# Mutating a minibinder against a Dyadobacter DUF4397 protein

The starting design is a 64-residue minibinder that lays two helices and a short tail against the strands and loops of its target, a DUF4397 domain-containing protein from Dyadobacter. All structures and binding outcomes here come from computation, not measurement.

Target: MKKLLLCMVAIMALLNFSCSRDKAMDSDVEAKNEVQIRIKNASLLPYQNIEVNTSGGVNNFGNLPDNQVSEYKTFNFAYPYSFVKLQINGEPYIIEPTDYAGLNRLENGKYTYEISLDPEGNQIFMSLLKDDVMN

Starting binder: DMTWEERQREMEELTNKILKLKRLEIYYEKIPNKGGKEAKEILKIIRKLLKEYFEEYKQYQVQV

In silico complex, binder last:
């Protein structure tokens, strides 16, 4: 029994020494002009298959229940509004910018695209919020 | 000019009112037999308020 314990300690030391596969690199600390965006569903209806294309990237936010916020996703850059495609009760809704004339790219940081539905349910609207990371 | 914090507060107040009115609209639309003439008049008021609050809310959606 005691000899087995000594062998286990020696084996664990060898395994720790030979385990070089997990070189955790913190090299990704600096964002490369990155913008983090989450979606807020500002309606009473679930949004489905949310796709956002900022021209600085494409992310899918999946399904988002009514009055909920998603997790943040990273984009290389973004604007105060964006291409968005989603479904509500199986019907497609799209915000499709023709261009971004007159708008500057967002500074690096965290933002919320708040997506609402008009009271008649005909179209979605987007508003930008800048999120405060220091509470 | 409005700060981001003021903007967020104003938008939250409006969305809360709009969503509350949408819940009331759904409730009165689902009442069997429309609850008579009183429910129809309540629905008309709800829809008028929804239109007014949403028009105010839309000012935050056009930032050009």
């Amino acid at each position: 029994m005691k000899k087995l314990l000594l062998c286990m300690v020696a084996i664990m030391a060898l395994l720790n020494f030979s385990c070089s596969r997990d070189k955790a690199m913190d090299s990704d600390v600096e964002a490369k002009n990155e913008v983090q965006i989450r979606i807020k569903n500002a309606s009473l209806l679930p949004y489905q298959n949310i796709e956002v294309n900022t021209s600085g990237g494409v992310n899918n936010f999946g399904n988002l229940p009514d009055n909920q916020v998603s997790e943040y996703k990273t984009f290389n850059f973004a604007y105060p509004y964006s291409f968005v495609k989603l479904q509500i009760n199986g019907e497609p809704y799209i915000i499709e910018p023709t261009d971004y004339a007159g708008l500057n790219r967002l500074e690096n940081g965290k933002y919320t695209y708040e997506i609402s539905l008009d009271p008649e349910g005909n179209q979605i609207f987007m508003s930008l919020l800048k999120d405060d990371v220091m509470n | 000019d409005m700060t981001w914090e003021e903007r967020q507060r104003e938008m939250e107040e409006l969305t809360n009112k709009i969503l509350k009115l949408k819940r009331l609209e759904i409730y009165y639309e689902k009442i069997p037999n429309k609850g008579g003439k009183e429910a129809k008049e309540i629905l008309k008021i709800i829809r008028k308020l929804l239109k007014e609050y949403f028009e105010e809310y839309k000012q935050y959606q056009v930032q050009v």

On the binder's first helix, W4, R7, Q8 and M11 follow the target strand from S127 to K130, while L19, K22 and R23 gather around target L44. On the second helix, F54 rests against target L117, D118, P119 and F125, and Y57 hydrogen-bonds to target E114. Each mutant is compared with the parent sequence, meaning the best design so far.

## 1. E5I and F54Y

True or false: together, E5I and F54Y change binding very little?

False; predicted binding deteriorates sharply, and the mutant has no reliable pose. Binder E5 has no steady target contact, whereas F54 nestles among target L117 to P119 and F125. Tyrosine's hydroxyl may fit poorly there, but neither mutation is tested alone.

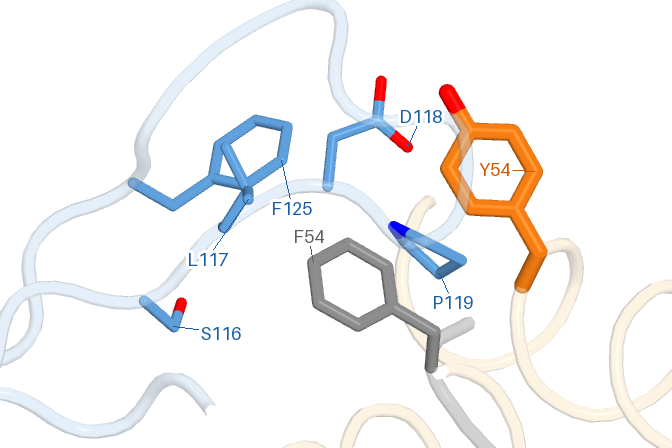
F54Y, with the old side chain gray, the new one orange, and target S116 to P119 and F125 blue. These views use one predicted model apiece and draw its polar contacts as dashes; a bond that most other predictions lack is treated as absent in the text.

## 2. W4M

Is the W4M mutant worse at binding than the parent sequence?

Yes, it is predicted to be far worse. Tryptophan spans target L128, L129 and K130, and with methionine the binder cannot be placed confidently. A slim, flexible chain probably covers this stretch less well than a broad ring.

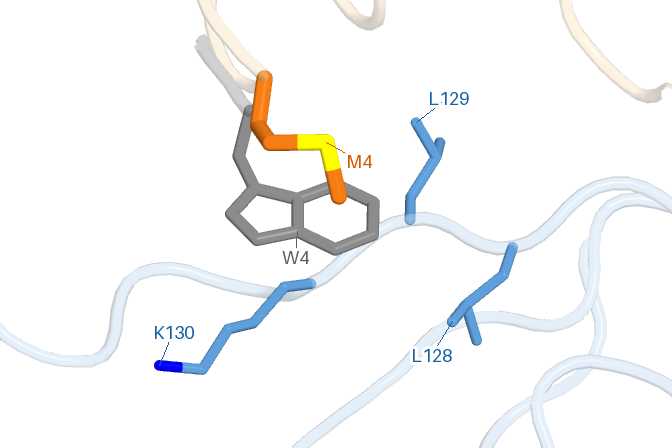
W4M overlaid on the parent's pose, beside target L128, L129 and K130.

## 3. Y60I

What does Y60I do to binding?

It greatly weakens predicted binding. Y60, at the end of the second helix, only grazes target S127, yet the mutant finds no convincing pose. So slight a contact does not explain the loss.

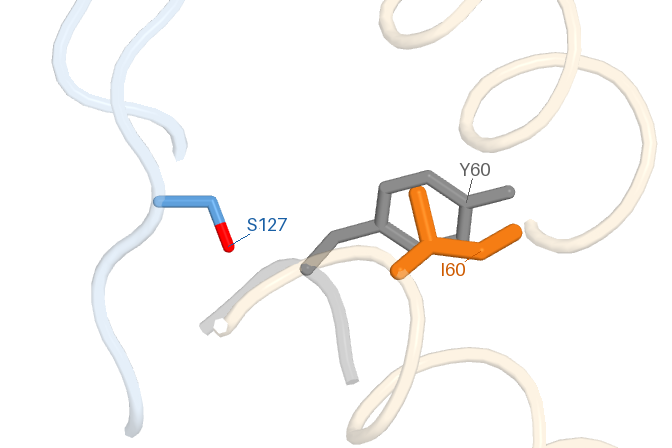
Y60I overlaid on the parent's pose, near target S127.

## 4. T15R

Should T15R be avoided?

No, it boosts predicted binding, and this mutant becomes the parent sequence. Threonine on the first helix scarcely reaches target E114. Arginine forms a salt bridge with it and lies against target K40 and A42, gains that apparently outweigh the nearby positive charge of K40.

The pose also shifts. Binder W4 reaches target V133, binder Q8 hydrogen-bonds to the backbone of target K130, and binder Q61 meets target M126, while binder M11 leaves target S127.

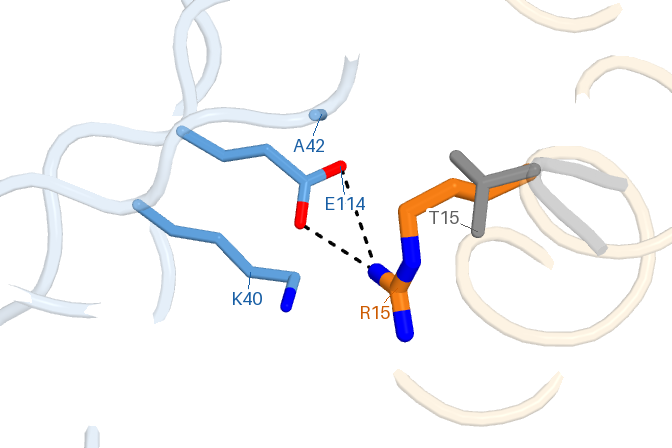
T15R with target K40, A42 and E114.

## 5. K51R

What happens to affinity when K51R is introduced?

Predicted affinity holds steady, and the mutation is not kept. Neither side chain makes a lasting target contact from this second-helix position, so exchanging one positive charge for another plausibly matters little.

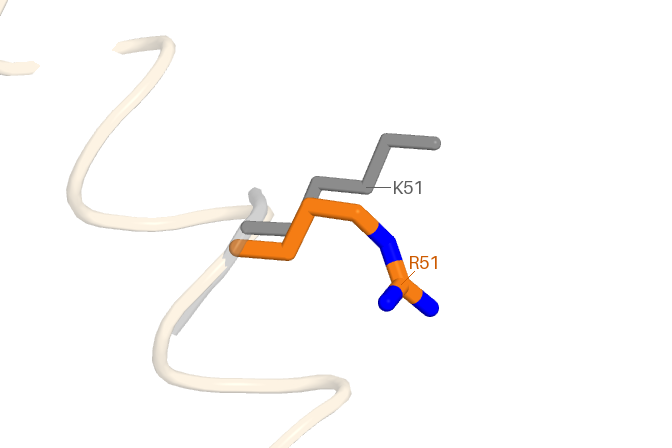
K51R, with no target residue close enough to draw.

## 6. L50F and Q63M

Plainly, does combining L50F and Q63M help or harm binding?

It harms predicted binding badly, leaving no dependable pose. In the parent, second-helix L50 touches target P119, and Q63 in the tail touches target F125. Phenylalanine might crowd the proline, or methionine might replace the amide poorly; the effects cannot be separated.

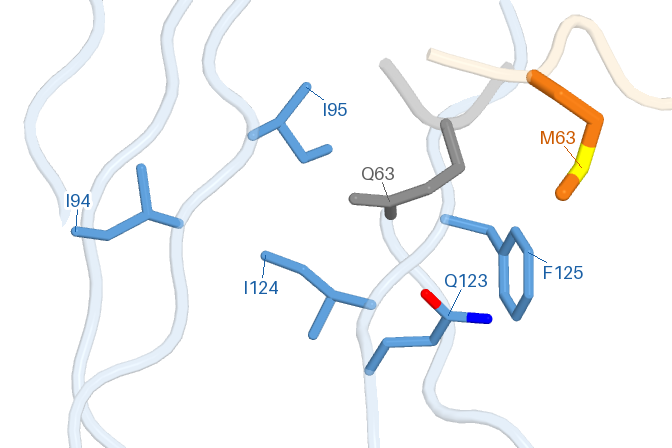
Q63M with target I94, I95 and Q123 to F125.

## 7. K58V

True or false: K58V leaves binding much like that of the parent sequence?

False; modelled binding deteriorates greatly, and no clear pose emerges. From the second helix, K58 leans on the ring of target F125. Valine is shorter and less suited to helices, and either property could cost that contact.

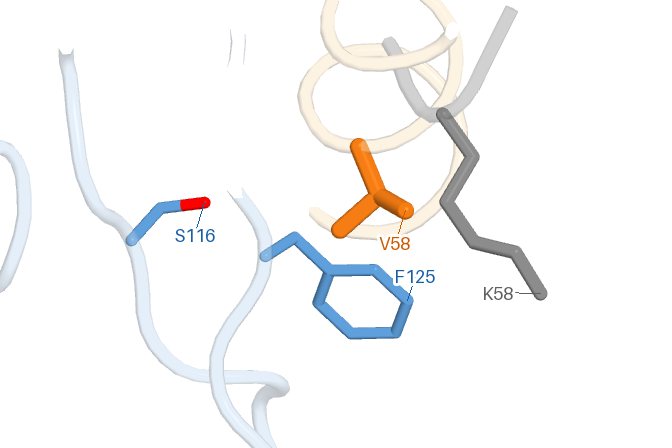
K58V with target S116 and F125.

## 8. M11A and R15T

Does the mutant carrying M11A and R15T bind worse than the parent sequence?

Yes, far worse by prediction, with no trustworthy placement. Restoring threonine removes the salt bridge to target E114, and alanine cuts away the chain that meets target L129. Undoing T15R probably contributes, but the share due to M11A is unknown.

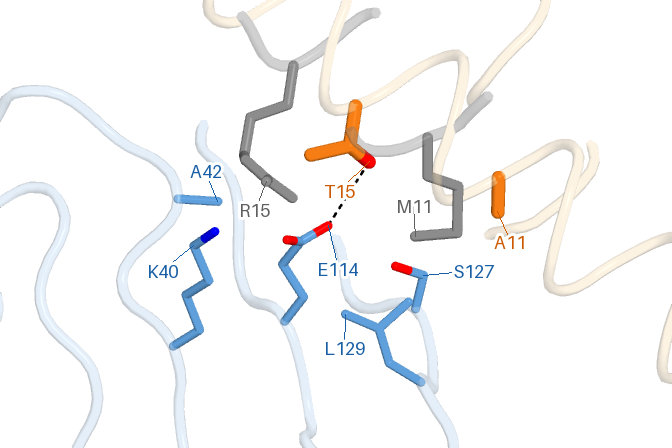
R15T and M11A with target K40, A42, E114, S127 and L129.

## 9. V62L

What does V62L do to binding?

It severely weakens computed binding, and the pose becomes uncertain. In the tail, V62 touches target Y81 and shares a backbone hydrogen bond with target M126. Valine favors an extended backbone, so the longer, differently branched leucine may disturb both contacts.

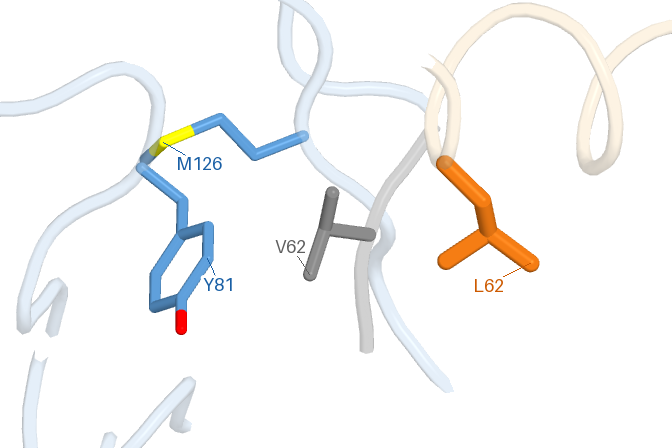
V62L overlaid on the parent's pose, with target Y81 and M126.

## 10. R15K and Y57E

Should the pairing of R15K and Y57E be avoided?

Yes, predicted binding drops steeply, with no settled pose. Both parent residues engage target E114. Glutamate would put a negative charge beside that acid, and lysine may bridge to it less well than arginine. Either could be responsible.

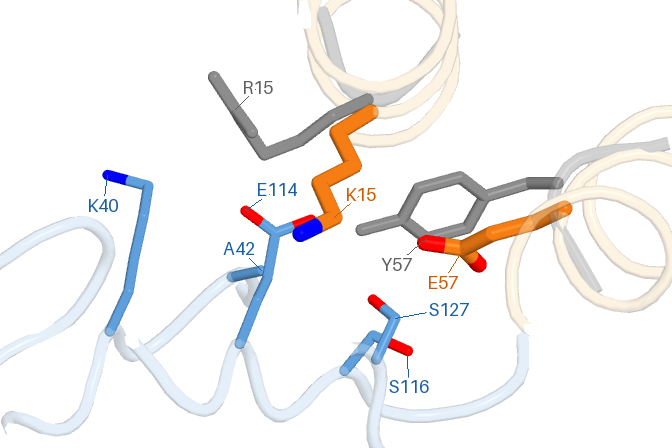
R15K and Y57E overlaid on the parent's pose, with target K40, A42, E114, S116 and S127.

## 11. W4M

What happens to affinity when W4M enters a parent that now carries R15?

Predicted affinity falls. Tryptophan covers target L128, K130 and V133, while methionine retains only K130, again suggesting that the ring's breadth matters. Binder R7 also loses its hydrogen bond to the backbone of target L128, and binder Q63 leaves target F125.

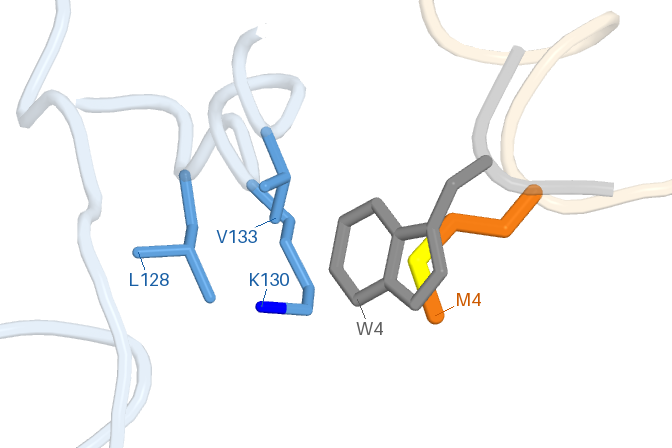
W4M with target L128, K130 and V133.

## 12. E5Q

Put simply, does E5Q help or harm?

It harms predicted binding. Glutamate, early in the first helix, just brushes target V133 and M134. Glutamine settles against target V133 and N135, and binder M11 regains target S127. These added contacts do not account for the decline.

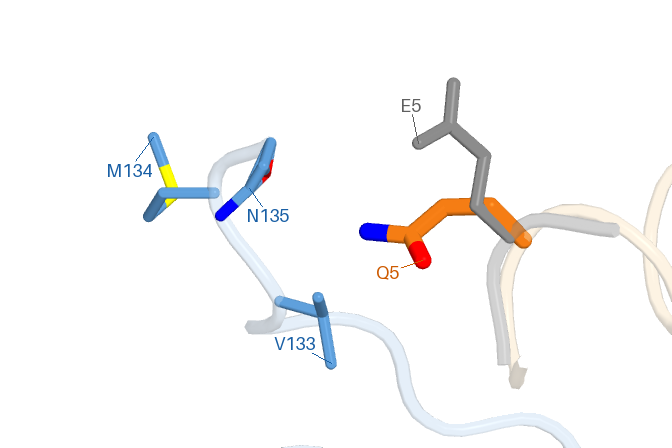
E5Q with target V133, M134 and N135.

## 13. Q61S

True or false: Q61S makes very little difference to binding?

False; predicted binding improves, and S61 joins R15 in the parent sequence. At the start of the tail, glutamine hydrogen-bonds to target S116 and touches F125, M126 and S127. Serine keeps the F125 contact and hydrogen-bonds to S127 instead. A small polar group may sit more comfortably against this strand.

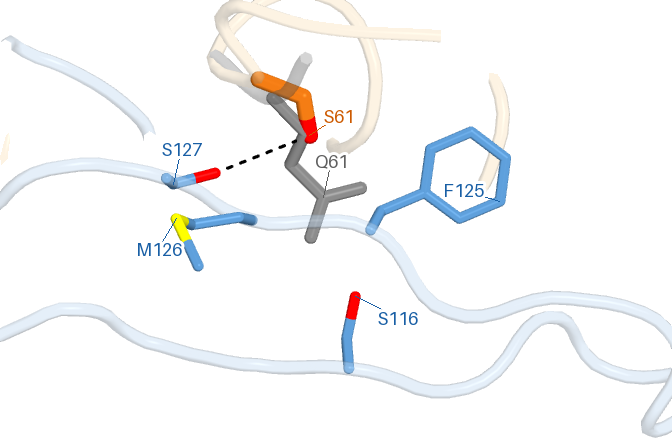
Q61S with target S116, F125, M126 and S127.

## 14. Y57K and V64I

Is the mutant with Y57K and V64I a worse binder than the parent sequence?

No, it is predicted to be better, and both mutations are carried forward. Lysine replaces tyrosine's hydrogen bond to target E114 with a salt bridge and also hydrogen-bonds to target S116. At the tail's tip, valine merely skims target Q123 to F125, whereas the larger isoleucine lodges against target Y81, I95, E96 and P97.

Binder W4, M11 and L19 gain contacts with target L129, E114 and N67 respectively, while binder Q8 and V62 lose their hydrogen bonds to the target backbone. Charge pairing and nonpolar burial are both plausible benefits, but neither mutation can be credited alone.

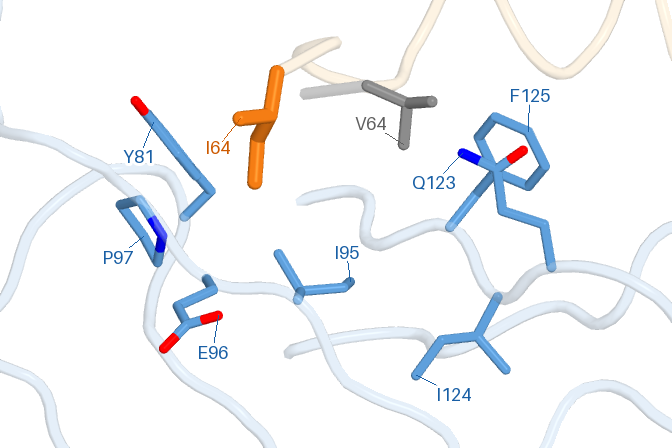
V64I with target Y81, I95 to P97 and Q123 to F125.

## 15. R15K and Q63I

What do R15K and Q63I together do to binding?

They weaken predicted binding drastically, and no credible pose remains. Lysine keeps the charge but may not reproduce arginine's fit against target K40, A42 and E114. Branched isoleucine could also upset the tail's contact with target F125, so the cause stays open.

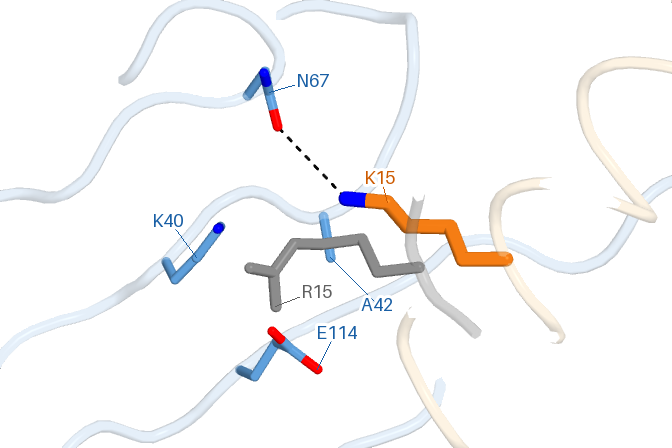
R15K with target K40, A42, N67 and E114.

## 16. E29K

Should E29K be avoided?

Not necessarily; it is predicted to be neutral, and the parent sequence stays. This first-helix position makes no consistent target contact with either residue, which probably explains why a charge reversal is tolerated.

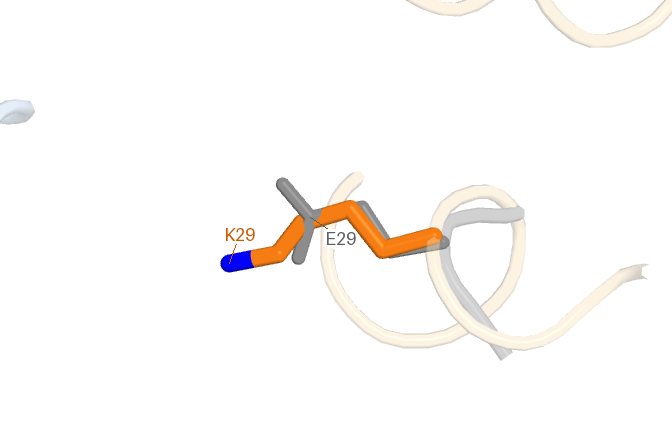
E29K, with no target residue near enough to show.

## What this target wants

The best design carries T15R, Y57K, Q61S and V64I. It is predicted to bind far better than the starting design, with a confidently modelled interface.

Final binder: DMTWEERQREMEELRNKILKLKRLEIYYEKIPNKGGKEAKEILKIIRKLLKEYFEEKKQYSVQI

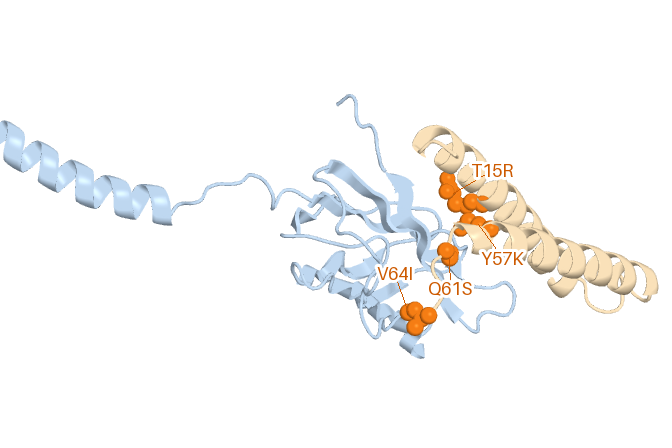
The final complex, with the target pale blue, the binder pale orange and the side chains that differ from the start as orange spheres.

The predictions favor positive charge around target E114, from arginine at binder position 15 and possibly lysine at 57. They also favor broad tryptophan at 4 against target L128 to K130, and small, hydrogen-bonding serine at 61 beside target S127. Nonpolar isoleucine at 64 appears to suit the patch around target Y81 and I95, though it is tested only alongside Y57K.

They further favor keeping the binder's long K58, aromatic Y60 and compact V62. Binder L50, F54 and Q63 meet the target around P119 and F125 and look worth preserving, with evidence only from double mutants. The same caution applies to avoiding lysine at 15, alanine at 11 or an acid at 57. Methionine at 4 and glutamine at 5 each lower predicted binding, while the swaps away from the interface, at 29 and 51, gain nothing.